# Residue replacements in a nanobody against a bacterial cyclophilin-like protein

The target is a bacterial cyclophilin-like domain-containing protein.

Target sequence, possibly a single domain: MKKMKITANDRHFTANLEENATTAALLSQLPLTLPMLNLYNRELTYRFQQALPANEAHTTGYAVGDIAYWTPRHSLVIFYEQTGEVISNLQKIGHINAGDLKQFRSSRNIKMQFEED

Starting nanobody, numbered sequentially along the chain: EVQLVESGGGVVQPGGSLRLSCAASGFTFSDSMMYWYRQAAGIERELIASILDDENIYYVKSVKGRFTISRDNSENTMYLQMNSLRAEDTGLYYCAKDRWGDDDYINLPPEDFFYWGQGTLVTVSS

Co-folded model of the target and the binder:
């Protein structure tokens, strides 16, 4: 199982990544520092200029700590709060298993660094 | 130059309605996701709604069912219809556009990820 390190505001998070075409494409681009929008009291998101492959995208819910790719806007998404939506065209790519996600409830945008562990 | 100009704010009683407008210029409006934020006194700005197109509209829980976001791409204008207004809806309402697509977007500091309008004040009081 591949792992990813995430750093934001000098805080560290670790994610386990699923094996799929989307995670392979993401990993090939690491390390990245991305301007993440903080939206919906739910998520941090970054829109890629070029689409990633996403062969298993479907309509689904999410859990706090899930990392996903939303195909309509080529977006990497990190969910930090459960708000109860079911989201179409969502490709699951991983889950944060260490780190405190409650800091993101501030609605502030943030730069995040992503690197293969 | 990107410009966003809000209008339509005012004083209204609880249960009342207002319609906000955001006139946009300086970018391709029809290709842009657009946002409404609000800011109550002593609180950071909060996102309340966003729109890309008819199939991609989002509302935060506190306004869902009461507010309707819409856009008219031929007039480069976004709207927020606010119904059943409550005292907690009092605040300064901002139109926003993220800076995705700008040449230097990836290098911007977090405070500069959006273009903002000047805001329009909504006061809900009995």
């Amino acid at each position: 199982m591949k792992k990813m390190k995430i750093t934001a505001n000098d805080r560290h998070f670790t994610a386990n990544l699923e094996e799929n075409a989307t995670t392979a494409a993401l990993l090939s681009q690491l390390p990245l520092t991305l301007p993440m929008l903080n939206l919906y009291n739910r998520e941090l998101t970054y829109r890629f200029q070029q689409a990633l492959p996403a062969n298993e995208a479907h309509t689904t819910g999410y859990a706090v700590g899930d990392i996903a790719y939303w195909t309509p806007r080529h977006s990497l998404v990190i969910f930090y709060e459960q708000t109860g939506e079911v989201i179409s065209n969502l490709q699951k790519i991983g889950h944060i298993n260490a780190g405190d996600l409650k800091q993101f409830r501030s609605s502030r945008n943030i730069k995040m660094q992503f690197e293969e562990d | 130059e990107v410009q966003l100009v809000e209008s339509g704010g005012g004083v209204v009683q609880p249960g009342g309605s207002l319609r906000l407008s955001c006139a946009a210029s300086g970018f391709t409006f029809s290709d842009s996701m657009m946002y409404w934020y609000r800011q109550a006194a002593g609180i950071e700005r909060e996102l309340i709604a966003s729109i890309l197109d008819d199939e991609n509209i989002y509302y935060v829980k506190s306004v869902k069912g009461r507010f309707t976001i819409s856009r008219d791409n031929s007039e480069n204008t976004m709207y927020l219809q606010m119904n059943s207004l409550r005292a907690e809806d009092t605040g300064l309402y901002y139109c926003a556009k993220d800076r995705w697509g700008d040449d230097d977007y990836i290098n911007l500091p977090p405070e500069d990820f959006f273009y903002w309008g000047q805001g329009t004040l909504v006061t809900v009081s009995s």

All structures and changes in binding are computed predictions, and none has been checked by experiment.

## Step 1: Pro110 to Ser

Introduced into the starting design, which is the first reference, Pro110 to Ser produces a predicted loss in binding. The proline, in the binder's CDR3 loop, rests against target Asn109 and Ile110, whereas serine only grazes them. The loss may reflect reduced packing, a more flexible loop, or both.

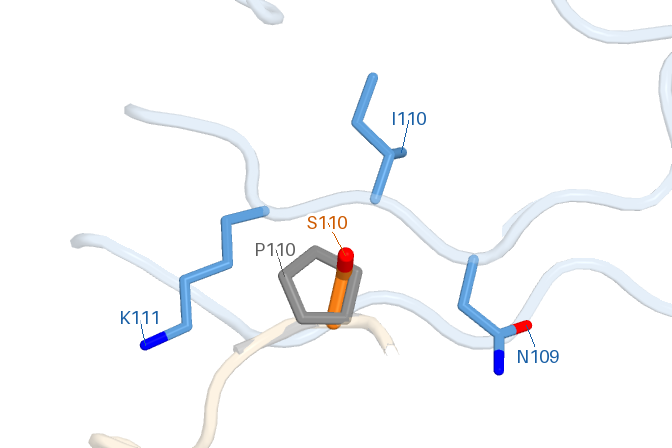
Pro110 to Ser beside target Asn109, Ile110 and Lys111, with the old side chain gray, the new one orange and target residues blue. Throughout, dashed lines are the polar contacts of just the one model drawn; only those that persist from model to model count as bonds in the text.

## Step 2: Ser50 to Leu

Swap in Leu for Ser50 and the nanobody ends up a much weaker binder in the prediction. This CDR2 serine forms a hydrogen bond with target Tyr40. The variant cannot be placed reliably on the target, but leucine lacks the hydroxyl and may be too bulky for the site.

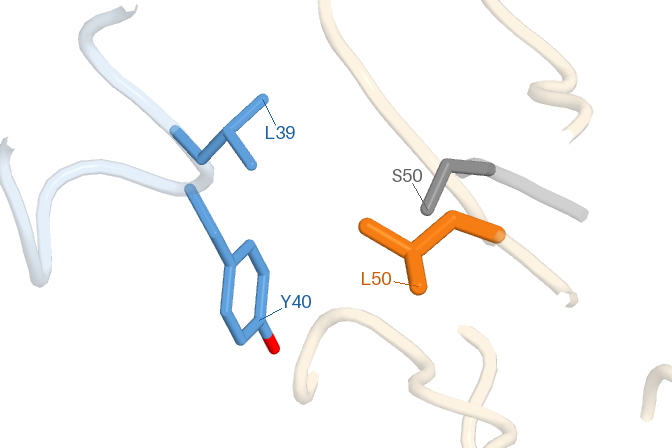
Ser50 to Leu beside target Leu39 and Tyr40.

## Step 3: Pro110 to Phe

With Pro110 to Phe present, the binder's grip is expected to stay about the same, and the reference is kept. Phenylalanine preserves the contacts with target Asn109 and Ile110 and also reaches Pro35. Among other shifts, binder Asn56 gains a hydrogen bond to target Ser88, while binder Trp100 loses one to the backbone of target Arg47. A different nonpolar ring apparently suffices, suggesting that packing matters more here than proline's rigidity.

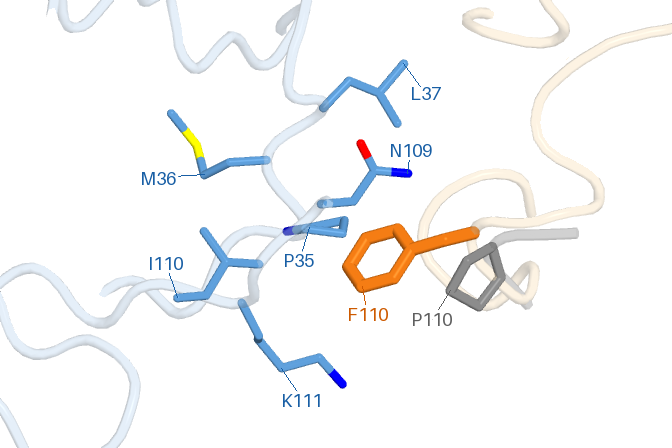
Pro110 to Phe near target Pro35, Asn109 and Ile110, with the old binder overlaid on the new pose.

## Step 4: Pro110 to Gly

In the reference, Pro110 to Gly produces a computed loss in binding. Glycine loses target Ile110 and scarcely reaches Asn109. Binder Leu108 also loses its backbone hydrogen bond to target Lys111, and some packing on target Leu37 and Leu39 disappears. Like serine, glycine seems too small for this position.

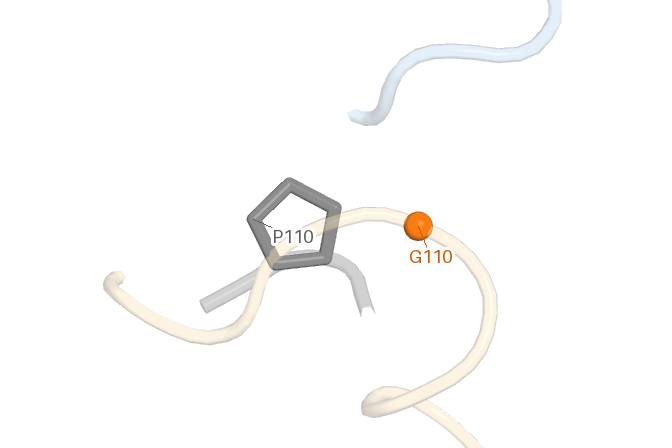
Pro110 to Gly, with the old binder overlaid on the new pose and no target residue near enough to draw.

## Step 5: Asn107 to Trp

Put Trp in place of Asn107 and the modelled binding ends up far weaker. This CDR3 asparagine bonds to target Lys111 through its backbone. No dependable pose emerges for the variant, so it is only a conjecture that the large indole pushes that backbone out of position.

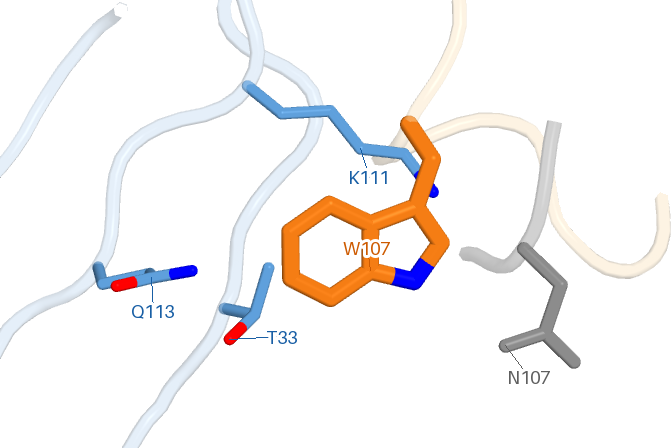
Asn107 to Trp near target Thr33, Lys111 and Gln113, with the variant overlaid on the earlier design's pose.

## Step 6: Asp98 to Val

Provided Asp98 to Val is present, the binder's hold is predicted to loosen sharply. Asp98, in CDR3, lies against target Leu37, a neighbor that might seem to suit valine. The variant's placement is uncertain, but losing the charge or adding a branch close to the backbone could disturb the loop.

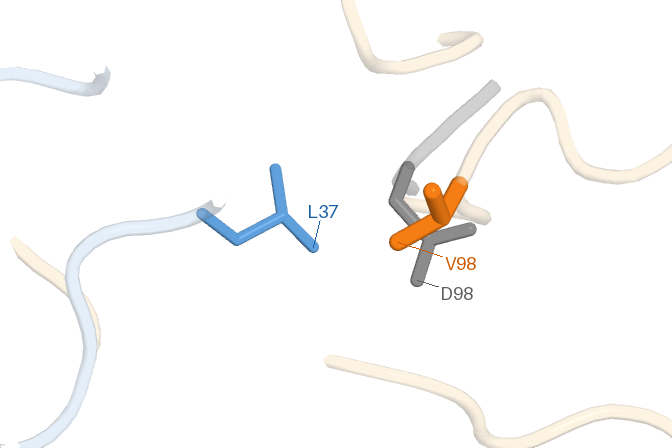
Asp98 to Val beside target Leu37.

## Step 7: Phe114 to Met

Introduced into the reference, Phe114 to Met produces essentially no change in predicted binding and is not carried forward. Either side chain at this CDR3 position contacts target Leu37, which suggests that nonpolar bulk is enough without an aromatic ring.

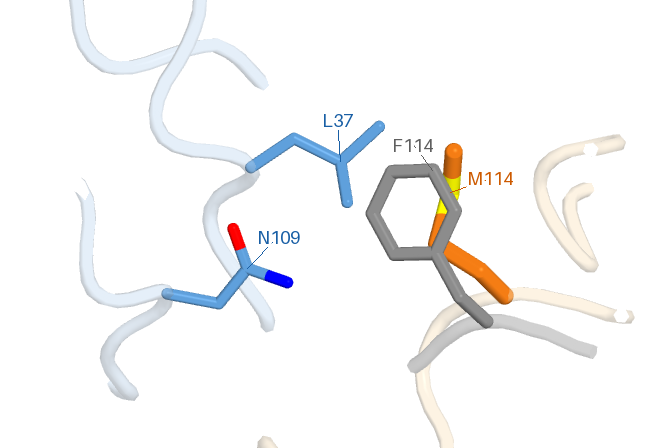
Phe114 to Met beside target Leu37 and Asn109.

## Step 8: Phe113 to Arg

Swap in Arg for Phe113 and the design ends up a far weaker predicted binder. The CDR3 phenylalanine spans target Pro35, Met36, Leu37, Asn109 and Lys111. The variant yields no trustworthy pose, although one reading is that this reference cannot accommodate a charge against the largely nonpolar patch.

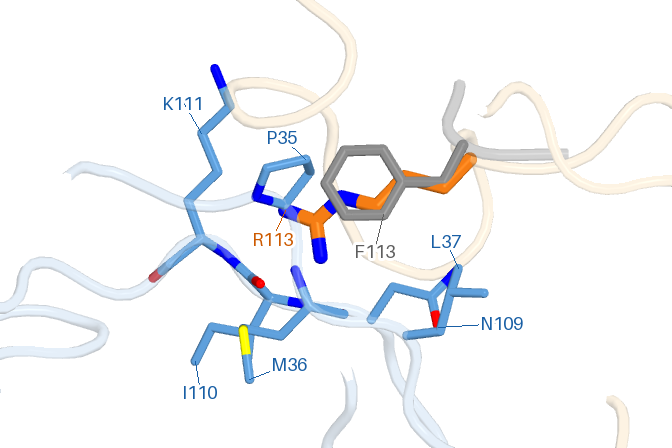
Phe113 to Arg near target Pro35, Met36, Leu37 and Asn109, with the variant overlaid on the earlier design's pose.

## Step 9: Asp98 to Ala

With Asp98 to Ala in place, the binder's hold is expected to loosen. Alanine makes only marginal contact with target Leu37. Binder Trp100 gains contacts with target Leu37 and Tyr46 but loses Gln49 and its hydrogen bond to the Arg47 backbone. Taken with the valine result, this suggests that the carboxylate helps organize CDR3.

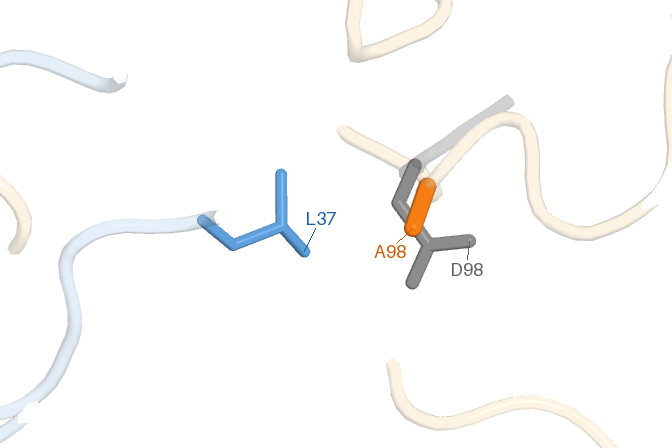
Asp98 to Ala beside target Leu37.

## Step 10: Ile106 to Glu

Introduced into the reference, Ile106 to Glu produces a predicted gain in binding, and the variant becomes the new reference. The CDR3 isoleucine contacts only target Pro35. Glutamate keeps that contact, forms a hydrogen bond with target Tyr46 and bonds through its backbone to target Lys111. Its methylene groups probably preserve the packing while its tip meets the tyrosine hydroxyl.

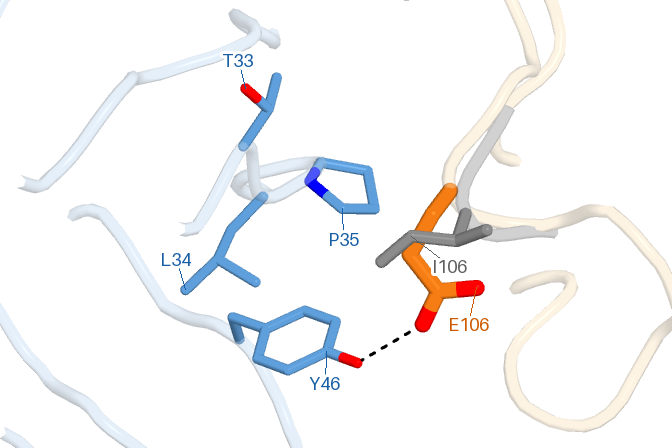
Ile106 to Glu beside target Thr33, Leu34, Pro35 and Tyr46.

## Step 11: Trp100 to Gln

Exchange Trp100 for Gln and the nanobody ends up a stronger binder in the model, so Gln100 joins Glu106 in the reference. In CDR3, glutamine retains tryptophan's packing against target Arg47 and the hydrogen bond to its backbone, while trading target Gln49 for Leu37 and Tyr46.

Target Arg73 gains a salt bridge with binder Asp98 and a contact with binder Met33, but loses a hydrogen bond to the backbone of binder Asp31. Binder Tyr105 now bonds to the backbone of target Pro35, and binder Pro110 leaves target Ile110. The slimmer side chain may let the surrounding loops settle more favorably.

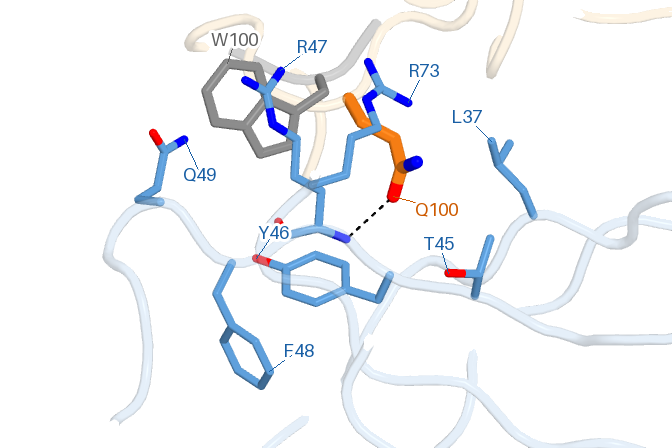
Trp100 to Gln among target Leu37, Tyr46, Arg47, Gln49 and Arg73.

## Step 12: Asn56 to Ser

Once Asn56 to Ser is present, the computed hold on the target loosens. In the reference, this CDR2 asparagine lies against target Trp70 and bonds to Ser88. Serine, probably too short, keeps no stable contact. Target Arg73 exchanges its salt bridge with binder Asp98 for bridges with Asp53 and Asp54, and binder Ser50 loses its bond to target Tyr40. The new charge pairs apparently do not compensate.

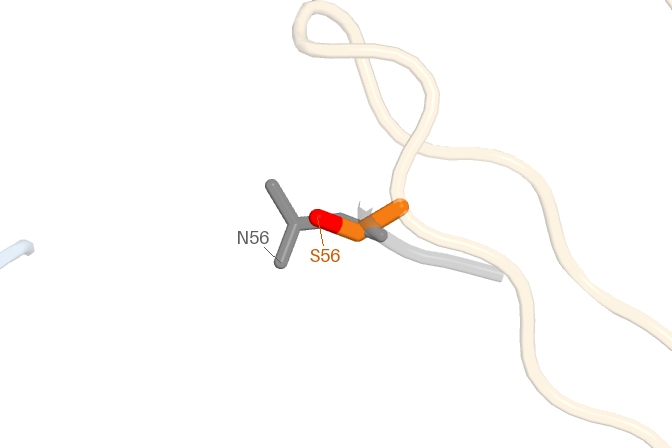
Asn56 to Ser, with the old binder overlaid on the new pose and no target residue close enough to show.

## Step 13: Phe113 to Arg

Introduced into the reference that now carries Gln100 and Glu106, Phe113 to Arg produces no net change in predicted binding and is not adopted. Arginine keeps contact with target Pro35, Leu37 and Asn109 and bonds to the backbones of target Met36 and Ile110. Possibly offsetting this, binder Glu106 and Leu108 lose their backbone bonds to target Lys111, and binder Gln100 leaves target Tyr46. The contrast with step 8 indicates that a replacement's effect depends on the surrounding sequence.

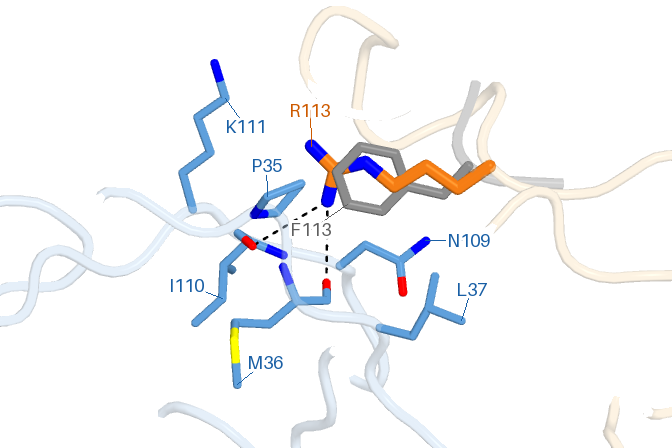
Phe113 to Arg beside target Pro35, Met36, Leu37, Asn109, Ile110 and Lys111.

## Step 14: Glu106 to Asp

Swap in Asp for Glu106 and the design is predicted to bind much like the reference, which keeps glutamate. Aspartate preserves the packing against target Pro35 and Tyr46 and the hydrogen bond to Tyr46, but not the backbone bond to target Lys111. The tyrosine bond is therefore the likelier source of the gain in step 10.

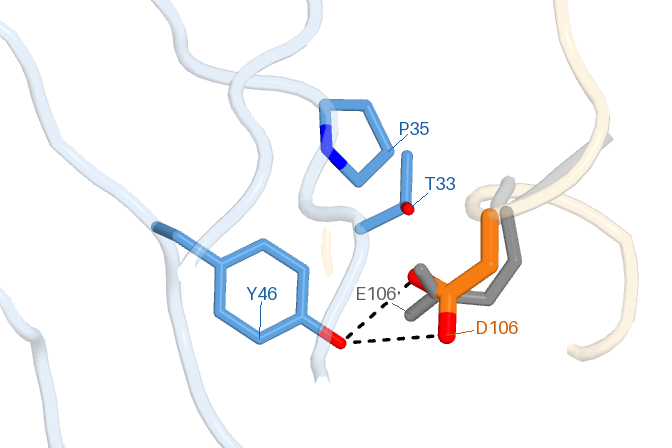
Glu106 to Asp beside target Thr33, Pro35 and Tyr46.

## Step 15: Leu108 to Gln

Provided Leu108 to Gln is present, the binder's grip is expected to weaken. Both residues at this CDR3 position bond to target Lys111 through the backbone, and binder Met33 even gains a contact with target Trp70. The contacts do not explain the loss.

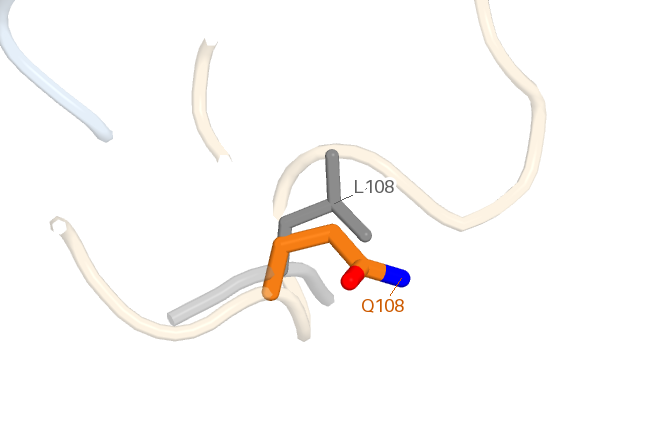
Leu108 to Gln, with no target residue near enough to appear.

## Step 16: Phe113 to Leu

In the reference, Phe113 to Leu produces a computed gain in binding and is retained. Leucine still meets target Pro35, Leu37 and Asn109 but gives up Met36 and Lys111. Binder Pro110 regains target Ile110, while binder Leu108 loses its backbone bond to target Lys111. A smaller nonpolar side chain may fit this patch more comfortably, though the contacts leave the cause open.

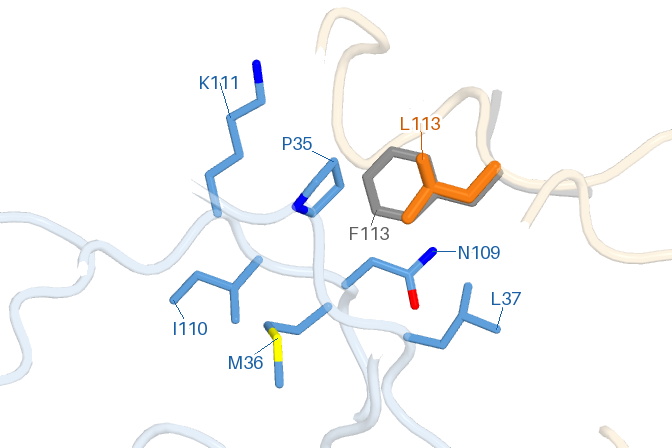
Phe113 to Leu beside target Pro35, Met36, Leu37, Asn109, Ile110 and Lys111.

## The design with Trp100 to Gln, Ile106 to Glu and Phe113 to Leu

The best design overall carries these three CDR3 replacements. It is predicted to bind far better than the starting nanobody, and its interface is modelled with confidence.

Final sequence: EVQLVESGGGVVQPGGSLRLSCAASGFTFSDSMMYWYRQAAGIERELIASILDDENIYYVKSVKGRFTISRDNSENTMYLQMNSLRAEDTGLYYCAKDRQGDDDYENLPPEDLFYWGQGTLVTVSS

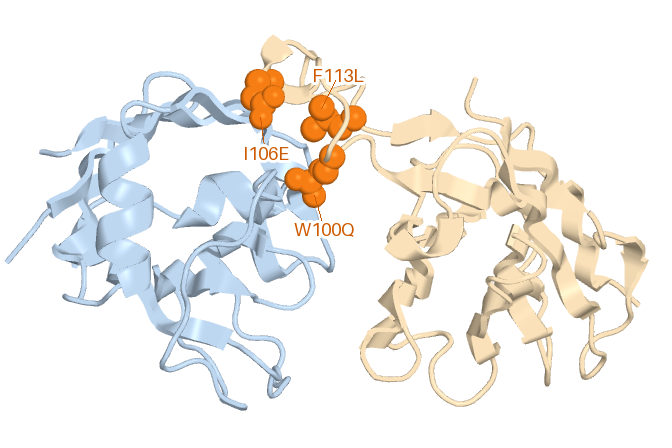
The whole final complex, with the target pale blue, the binder pale orange and the side chains of binder Gln100, Glu106 and Leu113 as orange spheres.

The predictions favor a CDR3 that covers the nonpolar strand residues Pro35 and Leu37 of the target and forms hydrogen bonds nearby. In the binder, that means glutamine rather than tryptophan at 100, against target Arg47, and either acidic residue at 106, to reach target Tyr46. Leucine is preferred at 113, proline or phenylalanine serves at 110, and phenylalanine or methionine serves at 114.

They also favor keeping binder Asp98, which pairs with target Arg73 in the final model, along with binder Ser50 against target Tyr40 and binder Asn56 against target Trp70. The binder replacements to avoid are bulky ones at 50 and 107, small ones at 56 and 110, nonpolar ones at 98 and glutamine at 108. Arginine at 113 is at best neutral for predicted binding and, in the starting sequence, very costly.